# Editing a minibinder against a peroxiredoxin

The target is a peroxiredoxin from Aquificales.

Target sequence: MSKLAFVLSTQVHEKLQLAAMMGSIHATVGGEVLFFVSMNAILAFKKNTELKDRVIPEGEFSKLMLTKNVPNFINIIKQTKMLGDVKVYACSMAMDVLGWHIEDLEEGLFDDVIGLTSFFDMAEDAKIIFV

Starting binder: NNYSEEEKKALQIIWRPRFIAAAKELKEKGSKEALEEIREILKKARAIKGMRRFLVQLWHDFLYIMNN

Backbone model:
């Protein structure tokens, strides 16, 4: 089964949701999934934050999802880690810019804080999906 | 793993209720035994050719149970 490596750079709600769903089903059917969270996407993963404050509801679909009781992307990724081979990494440069440490991020989700070179080593032979 | 279509269907009928029960136990009690049961069923289903649709069904069941 191939590896999927998601580079998350957006805080847009619907895009994060779709990426989480794609990774979730790939891991469930036996694939490997890596998430590398950087840029505006890192802001969406701060701990102790309500969904409406995590994301940018750009576009009508993103706004509509906030009014519905759908599984959010945080829960999907956490739950997927229970089912299959999922690793989640925060970009060290993004964390340095914010002055954040791994303890500032959603608990039980992130495996480490790493740089791009380490991520590319882990994602060797992966299909890379930029979101 | 070279199972007939009838054998695969029989396994799915047995595995799906066990999977659903384990997912409910995991949600309600955080049971490590329930999580291991879930993982074992997924491992067995992944090892059988032609079980992709069943794995997708289990994925739907899991997400539904964990989020409702």
């Amino acid at each position: 089964m191939s590896k999927l490596a998601f580079v998350l750079s957006t805080q847009v709600h619907e895009k994060l949701q779709l990426a989480a769903m794609m990774g979730s089903i790939h891991a469930t059917v036996g694939g490997e999934v890596l998430f590398f969270v950087s840029m505006n996407a890192i802001l969406a993963f701060k701990k102790n934050t309500e969904l409406k404050d995590r994301v940018i509801p750009e576009g009508e679909f993103s706004k509509l999802m906030l009014t519905k009781n759908v599984p959010n992307f945080i829960n999907i990724i956490k739950q997927t880690k229970m089912l299959g081979d999922v690793k989640v990494y925060a970009c060290s440069m993004a964390m340095d810019v914010l002055g954040w440490h791994i303890e500032d991020l959603e608990e039980g989700l992130f495996d480490d804080v790493i740089g791009l070179t380490s991520f590319f080593d882990m994602a060797e032979d992966a299909k890379i999906i930029f979101v | 793993n070279n199972y007939s279509e009838e054998e695969k269907k029989a396994l799915q009928i047995i595995w799906r209720p066990r999977f659903i029960a384990a997912a409910k136990e995991l949600k309600e009690k955080g049971s490590k035994e329930a999580l291991e049961e879930i993982r074992e069923i997924l491992k067995k289903a992944r090892a059988i050719k032609g079980m992709r649709r069943f794995l997708v069904q289990l994925w739907h069941d899991f997400l539904y149970i964990m989020n409702n």

All structures and changes in binding described here are computed predictions, not measurements.

## The binder's first and second helices

What does the binder edit R46K do to the strength of the complex? Prediction: it weakens it greatly relative to the template, the best design so far, which for now is the starting binder. From helix 2, R46 hydrogen-bonds to the backbone of target A27, T28 and L83 and rests against target V29 and G30. Lysine keeps the packing and the positive charge but loses the hydrogen bonds, probably because its small amino group cannot span as many acceptors as arginine's broad guanidinium.

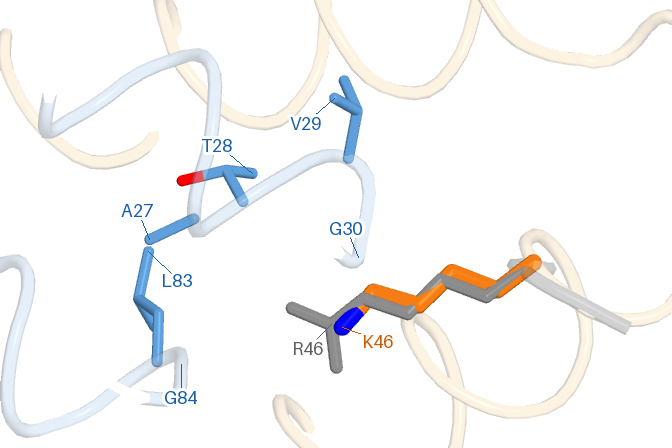
R46K beside target A27, T28, V29, G30 and L83, with the old side chain in gray, the new one in orange and target residues in blue. These views use one predicted model apiece and draw its polar contacts as dashes; the text follows the consensus of the predictions, so the two can differ.

Is the K9E candidate a stronger or weaker binder than the template? Prediction: neither, about on par. This helix 1 position makes no lasting contact with the target as lysine or glutamate, which likely explains why reversing its charge matters so little.

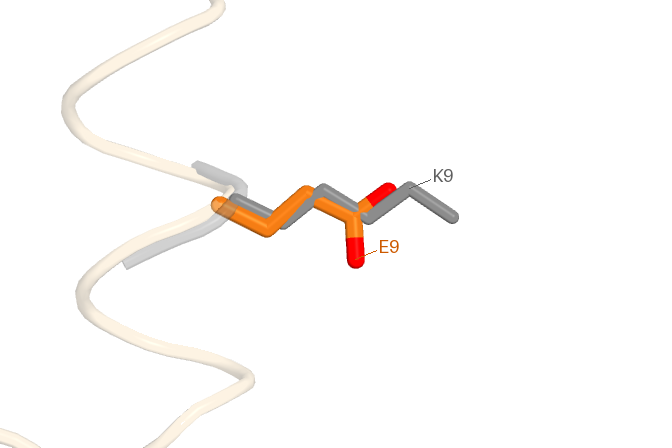
K9E, with no target residue near enough to be drawn.

## Helix 3 and the patch around target M82

Should L63F be avoided? Prediction: not necessarily; it is neutral. The helix 3 leucine touches target Q79, while the larger phenylalanine also reaches target S24, I76, T80 and L83. However, binder F62 and M66 lose their hold on Q79, so the gains and losses may cancel.

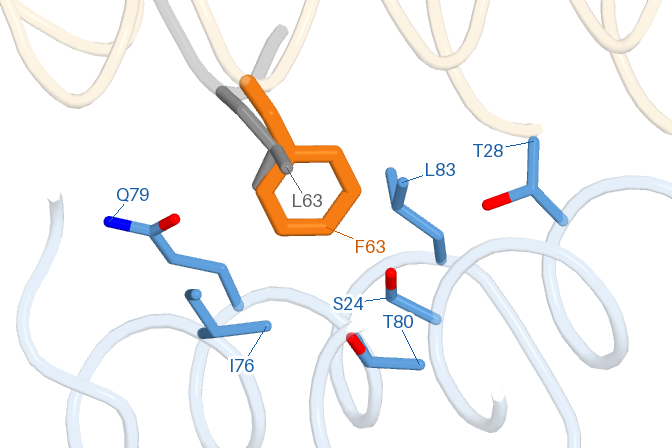
L63F with target S24, I76, Q79, T80 and L83.

How should R52M be ranked against the template in binding the target? Prediction: level with it. In helix 3, R52 only grazes target M1 and V29. Methionine settles against V29, a reasonable hydrophobic pairing, but apparently too minor to matter. The template stays unchanged.

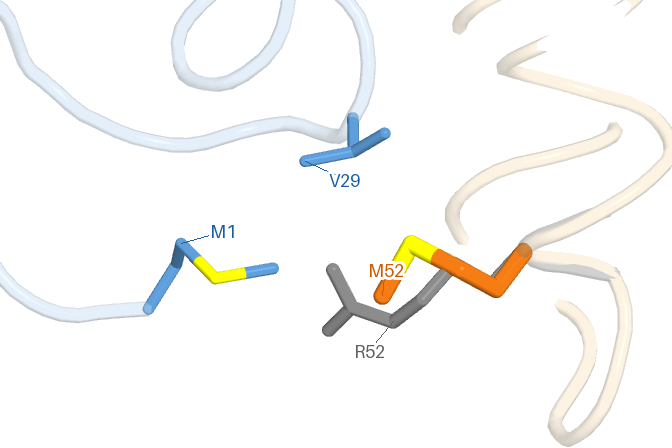
R52M near target M1 and V29.

What does L26S do to the strength of the complex? Prediction: nothing notable. The helix 1 leucine leans on target M82, which the short serine hardly reaches. Binder M66 now contacts M82 and may make up the difference.

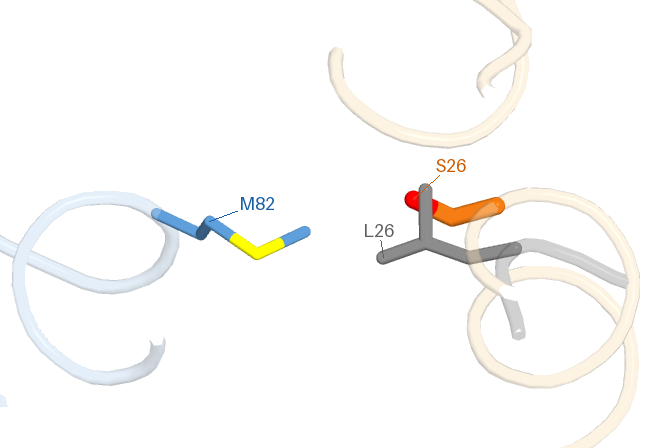
L26S beside target M82.

Does N67G give a stronger or weaker binder than the template? Prediction: weaker. At the end of helix 3, N67 lies against target P71 and hydrogen-bonds to target Q79. Glycine has no side chain for either job and only brushes Q79. Its flexibility may also loosen the end of the helix.

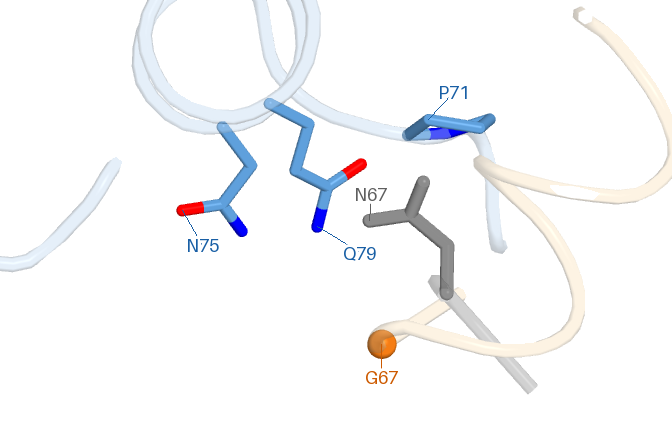
N67G with target P71, N75 and Q79.

## Side chains along helices 2 and 3

Should R46F be avoided? Prediction: yes, binding drops sharply. Phenylalanine keeps contact with target V29 and G30 and adds target M1, but its ring cannot donate hydrogen bonds to the backbone of target A27, T28 and L83. Extra packing seems a poor substitute for them.

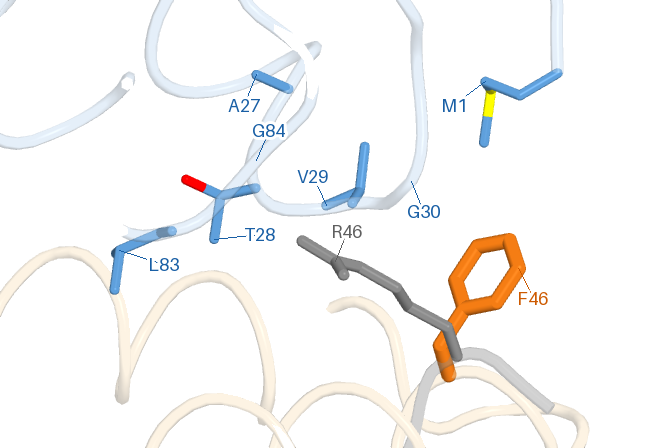
R46F with target M1, A27, T28, V29, G30 and L83.

Where should L63S rank against the template? Prediction: below it. Leucine's contact with target Q79 disappears, and serine finds no stable partner. Since phenylalanine is tolerated here, the position seems to need enough nonpolar bulk to reach the target.

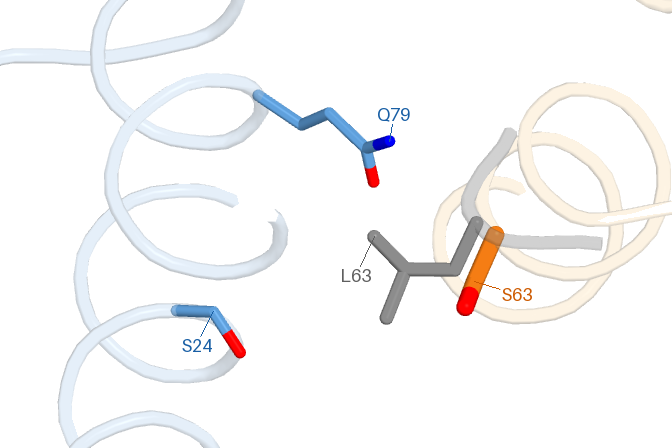
L63S near target S24 and Q79.

What does R39Q do to the strength of the complex? Prediction: nothing notable. From helix 2, R39 hydrogen-bonds to the backbone of target M82, and glutamine's amide does the same. This suggests that a hydrogen-bond donor suffices here, even without a positive charge.

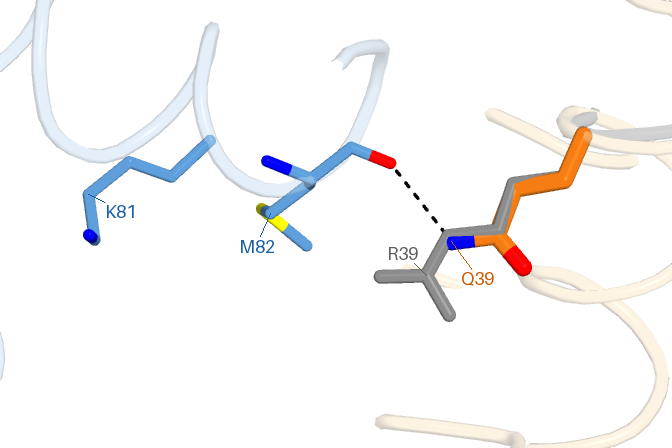
R39Q beside target K81 and M82.

## The surface around target V29

Is the L55F candidate a stronger or weaker binder than the template? Prediction: much weaker. The helix 3 leucine sits against target V29. With phenylalanine, the binder has no reliable modelled placement on the target, so no new contacts can be described. A rigid ring may be too bulky for this spot.

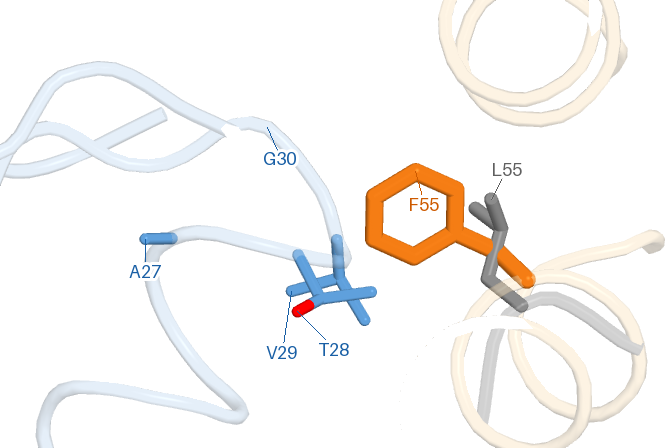
L55F laid onto the template's pose, with target A27, T28, V29 and G30.

Should L55Y be avoided? Prediction: yes, binding falls steeply. Tyrosine puts a similar ring, with an added hydroxyl, in place of the leucine touching target V29, and again the binder's placement is uncertain. Crowding is a plausible cause for both aromatics, though there is no dependable structure to confirm it.

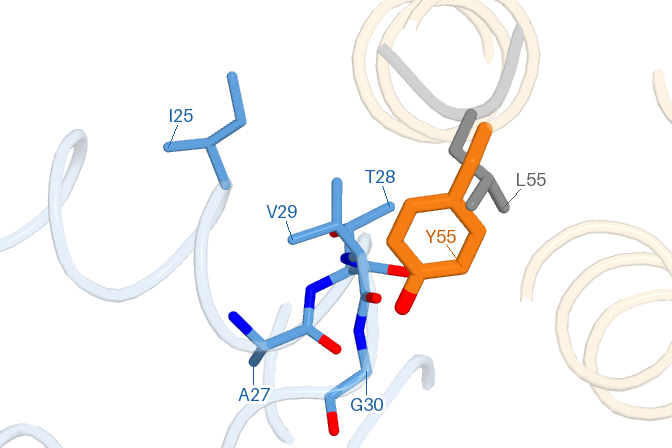
L55Y laid onto the template's pose, with target I25, A27, T28, V29 and G30.

## Target M82 and the nearby backbone

How should L26F be ranked against the template in binding the target? Prediction: above it. Phenylalanine contacts target M82, as leucine did, and aromatic rings often pair well with methionine's polarizable sulfur. Elsewhere, binder L35 leaves M82, and binder W59 moves its hydrogen bond from target S24 to T80. With serine neutral at position 26, the gain may reflect something particular to the ring or this wider adjustment; the contacts do not settle which. L26F is carried forward as the new template.

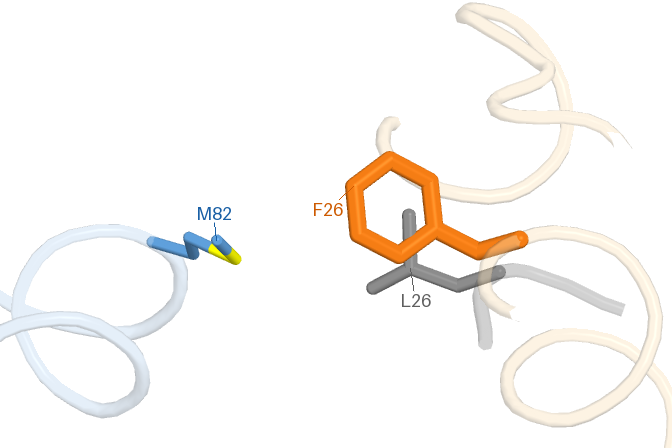
L26F beside target M82.

What does R46H do to the strength of the complex? Prediction: it weakens it greatly. Histidine still touches target V29 and G30 and hydrogen-bonds to the backbone of target T28 and V29, but the links to target A27 and L83 are gone. Binder F62 also loses target M82, and binder W59 switches back from target T80 to S24. Histidine is probably too short to bridge the two target segments that arginine joins.

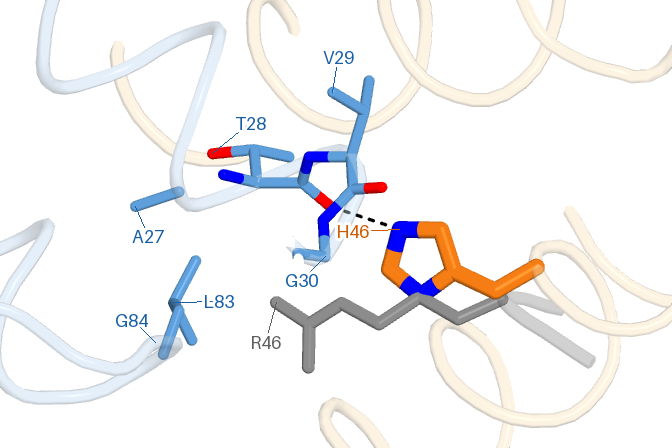
R46H with target A27, T28, V29, G30 and L83.

Does R39E give a stronger or weaker binder than the template? Prediction: weaker. Arginine's hydrogen bond to the backbone of target M82 is lost, and glutamate scarcely meets that residue. Glutamate resembles the tolerated glutamine in size, but its carboxylate cannot donate a hydrogen bond to a backbone carbonyl, which likely explains the difference.

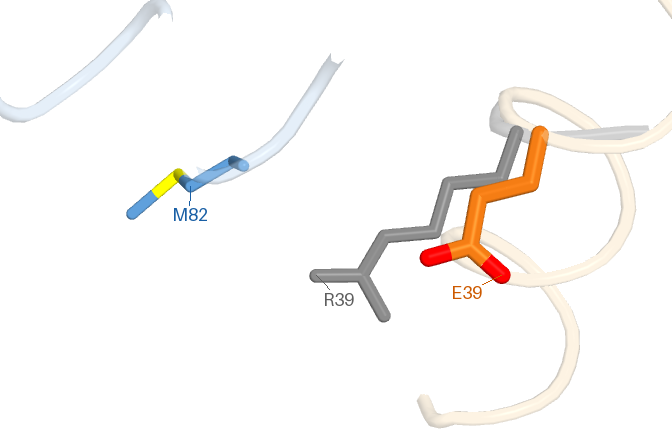
R39E beside target M82.

Should R46Q be avoided? Prediction: yes, binding drops heavily. Glutamine keeps the packing on target V29 and G30, but hydrogen-bonds only to the backbone of target T28. Binder R52 loses target V29, binder F62 loses target M82, and binder W59 again trades target T80 for S24. The amide that serves at position 39 seems to lack the reach and spread of donors needed here.

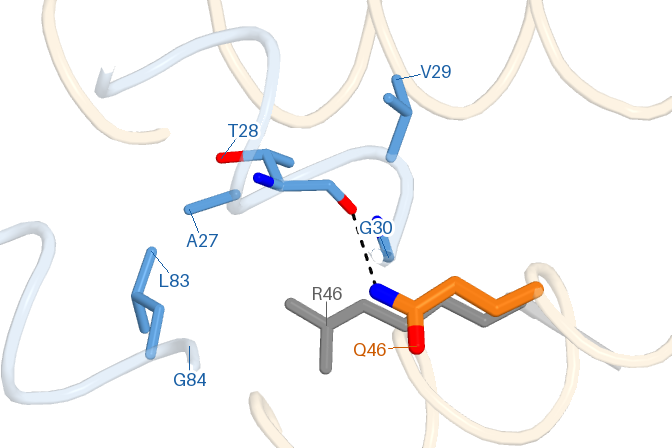
R46Q with target A27, T28, V29, G30 and L83.

## Helix 3 against the target's S24 to V29 stretch

Where should L55Q rank against the template? Prediction: level with it. Glutamine preserves leucine's contact with target V29, and binder L63 picks up target I76. Tolerance of a flexible polar side chain, but not of aromatic rings, suggests that shape matters more here than hydrophobicity. The template keeps its leucine.

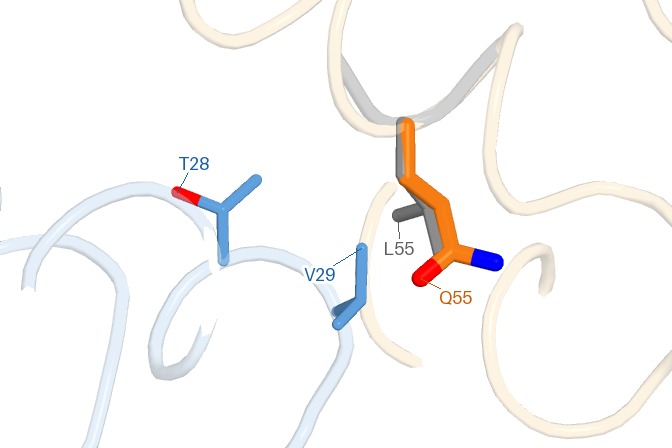
L55Q beside target T28 and V29.

What does W59L do to the strength of the complex? Prediction: it strengthens it. In helix 3, tryptophan lies against target S24, I25 and T28 and hydrogen-bonds to target T80. Leucine gives up that bond but retains all of this packing. The contacts alone do not explain the gain, though the smaller side chain may fit more comfortably while still reaching the same surface. W59L joins L26F in the template.

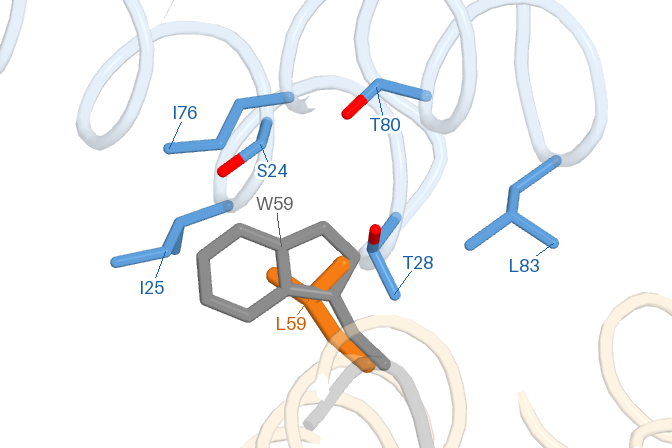
W59L with target S24, I25, T28 and T80.

Is the L59V candidate a stronger or weaker binder than the template? Prediction: much weaker. Valine touches only target T28, losing leucine's contacts with target S24 and I25. It is probably too short to fill the space, and its branching next to the backbone suits a helix less well.

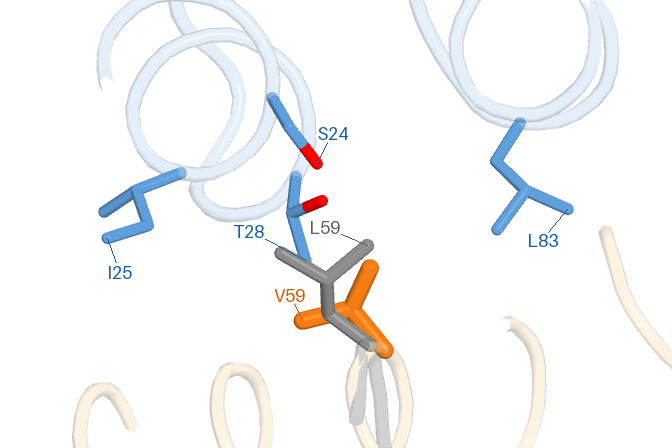
L59V with target S24, I25 and T28.

## What this target wants from a binder

The best design overall is L26F/W59L, predicted to bind far better than the starting binder and modelled with a confident interface.

Final binder: NNYSEEEKKALQIIWRPRFIAAAKEFKEKGSKEALEEIREILKKARAIKGMRRFLVQLLHDFLYIMNN

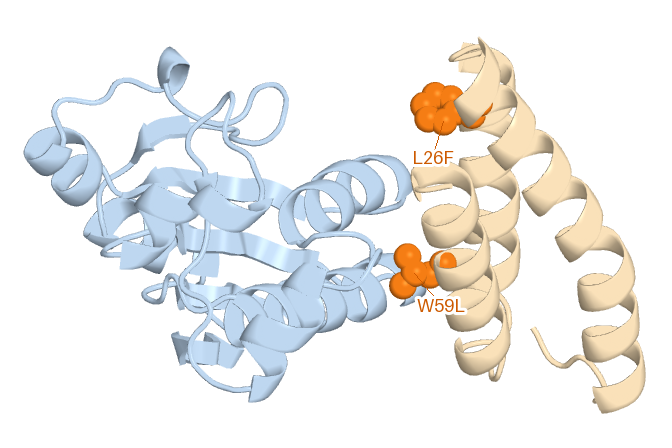
The whole final complex, with the target in pale blue, the binder in pale orange and the side chains that differ from the start as orange spheres.

The predictions favor a binder that pairs hydrogen bonds to the target's backbone with well-fitted nonpolar packing. Binder position 46 calls for arginine, linking target A27 and T28 to L83; lysine, phenylalanine, histidine and glutamine all carry large predicted penalties. Binder position 39 favors a donor to the backbone of target M82, either arginine or glutamine, and disfavors glutamate. Binder N67, which meets target P71, N75 and Q79 in the final model, is better kept than cut to glycine.

For packing, the predictions favor phenylalanine at binder position 26, against target M82, and leucine at 59, against target S24, I25 and T28. At 59, tryptophan does less well and valine is to be avoided. Binder position 55, against target V29, accepts leucine or glutamine but not phenylalanine or tyrosine. Binder position 63, against target Q79, accepts leucine or phenylalanine, while serine appears too small.

Binder L42, F62 and M66 also line the modelled interface, around target Q79, M82 and L83, but their preferences are untested. The edits at binder positions 9 and 52 make little predicted difference.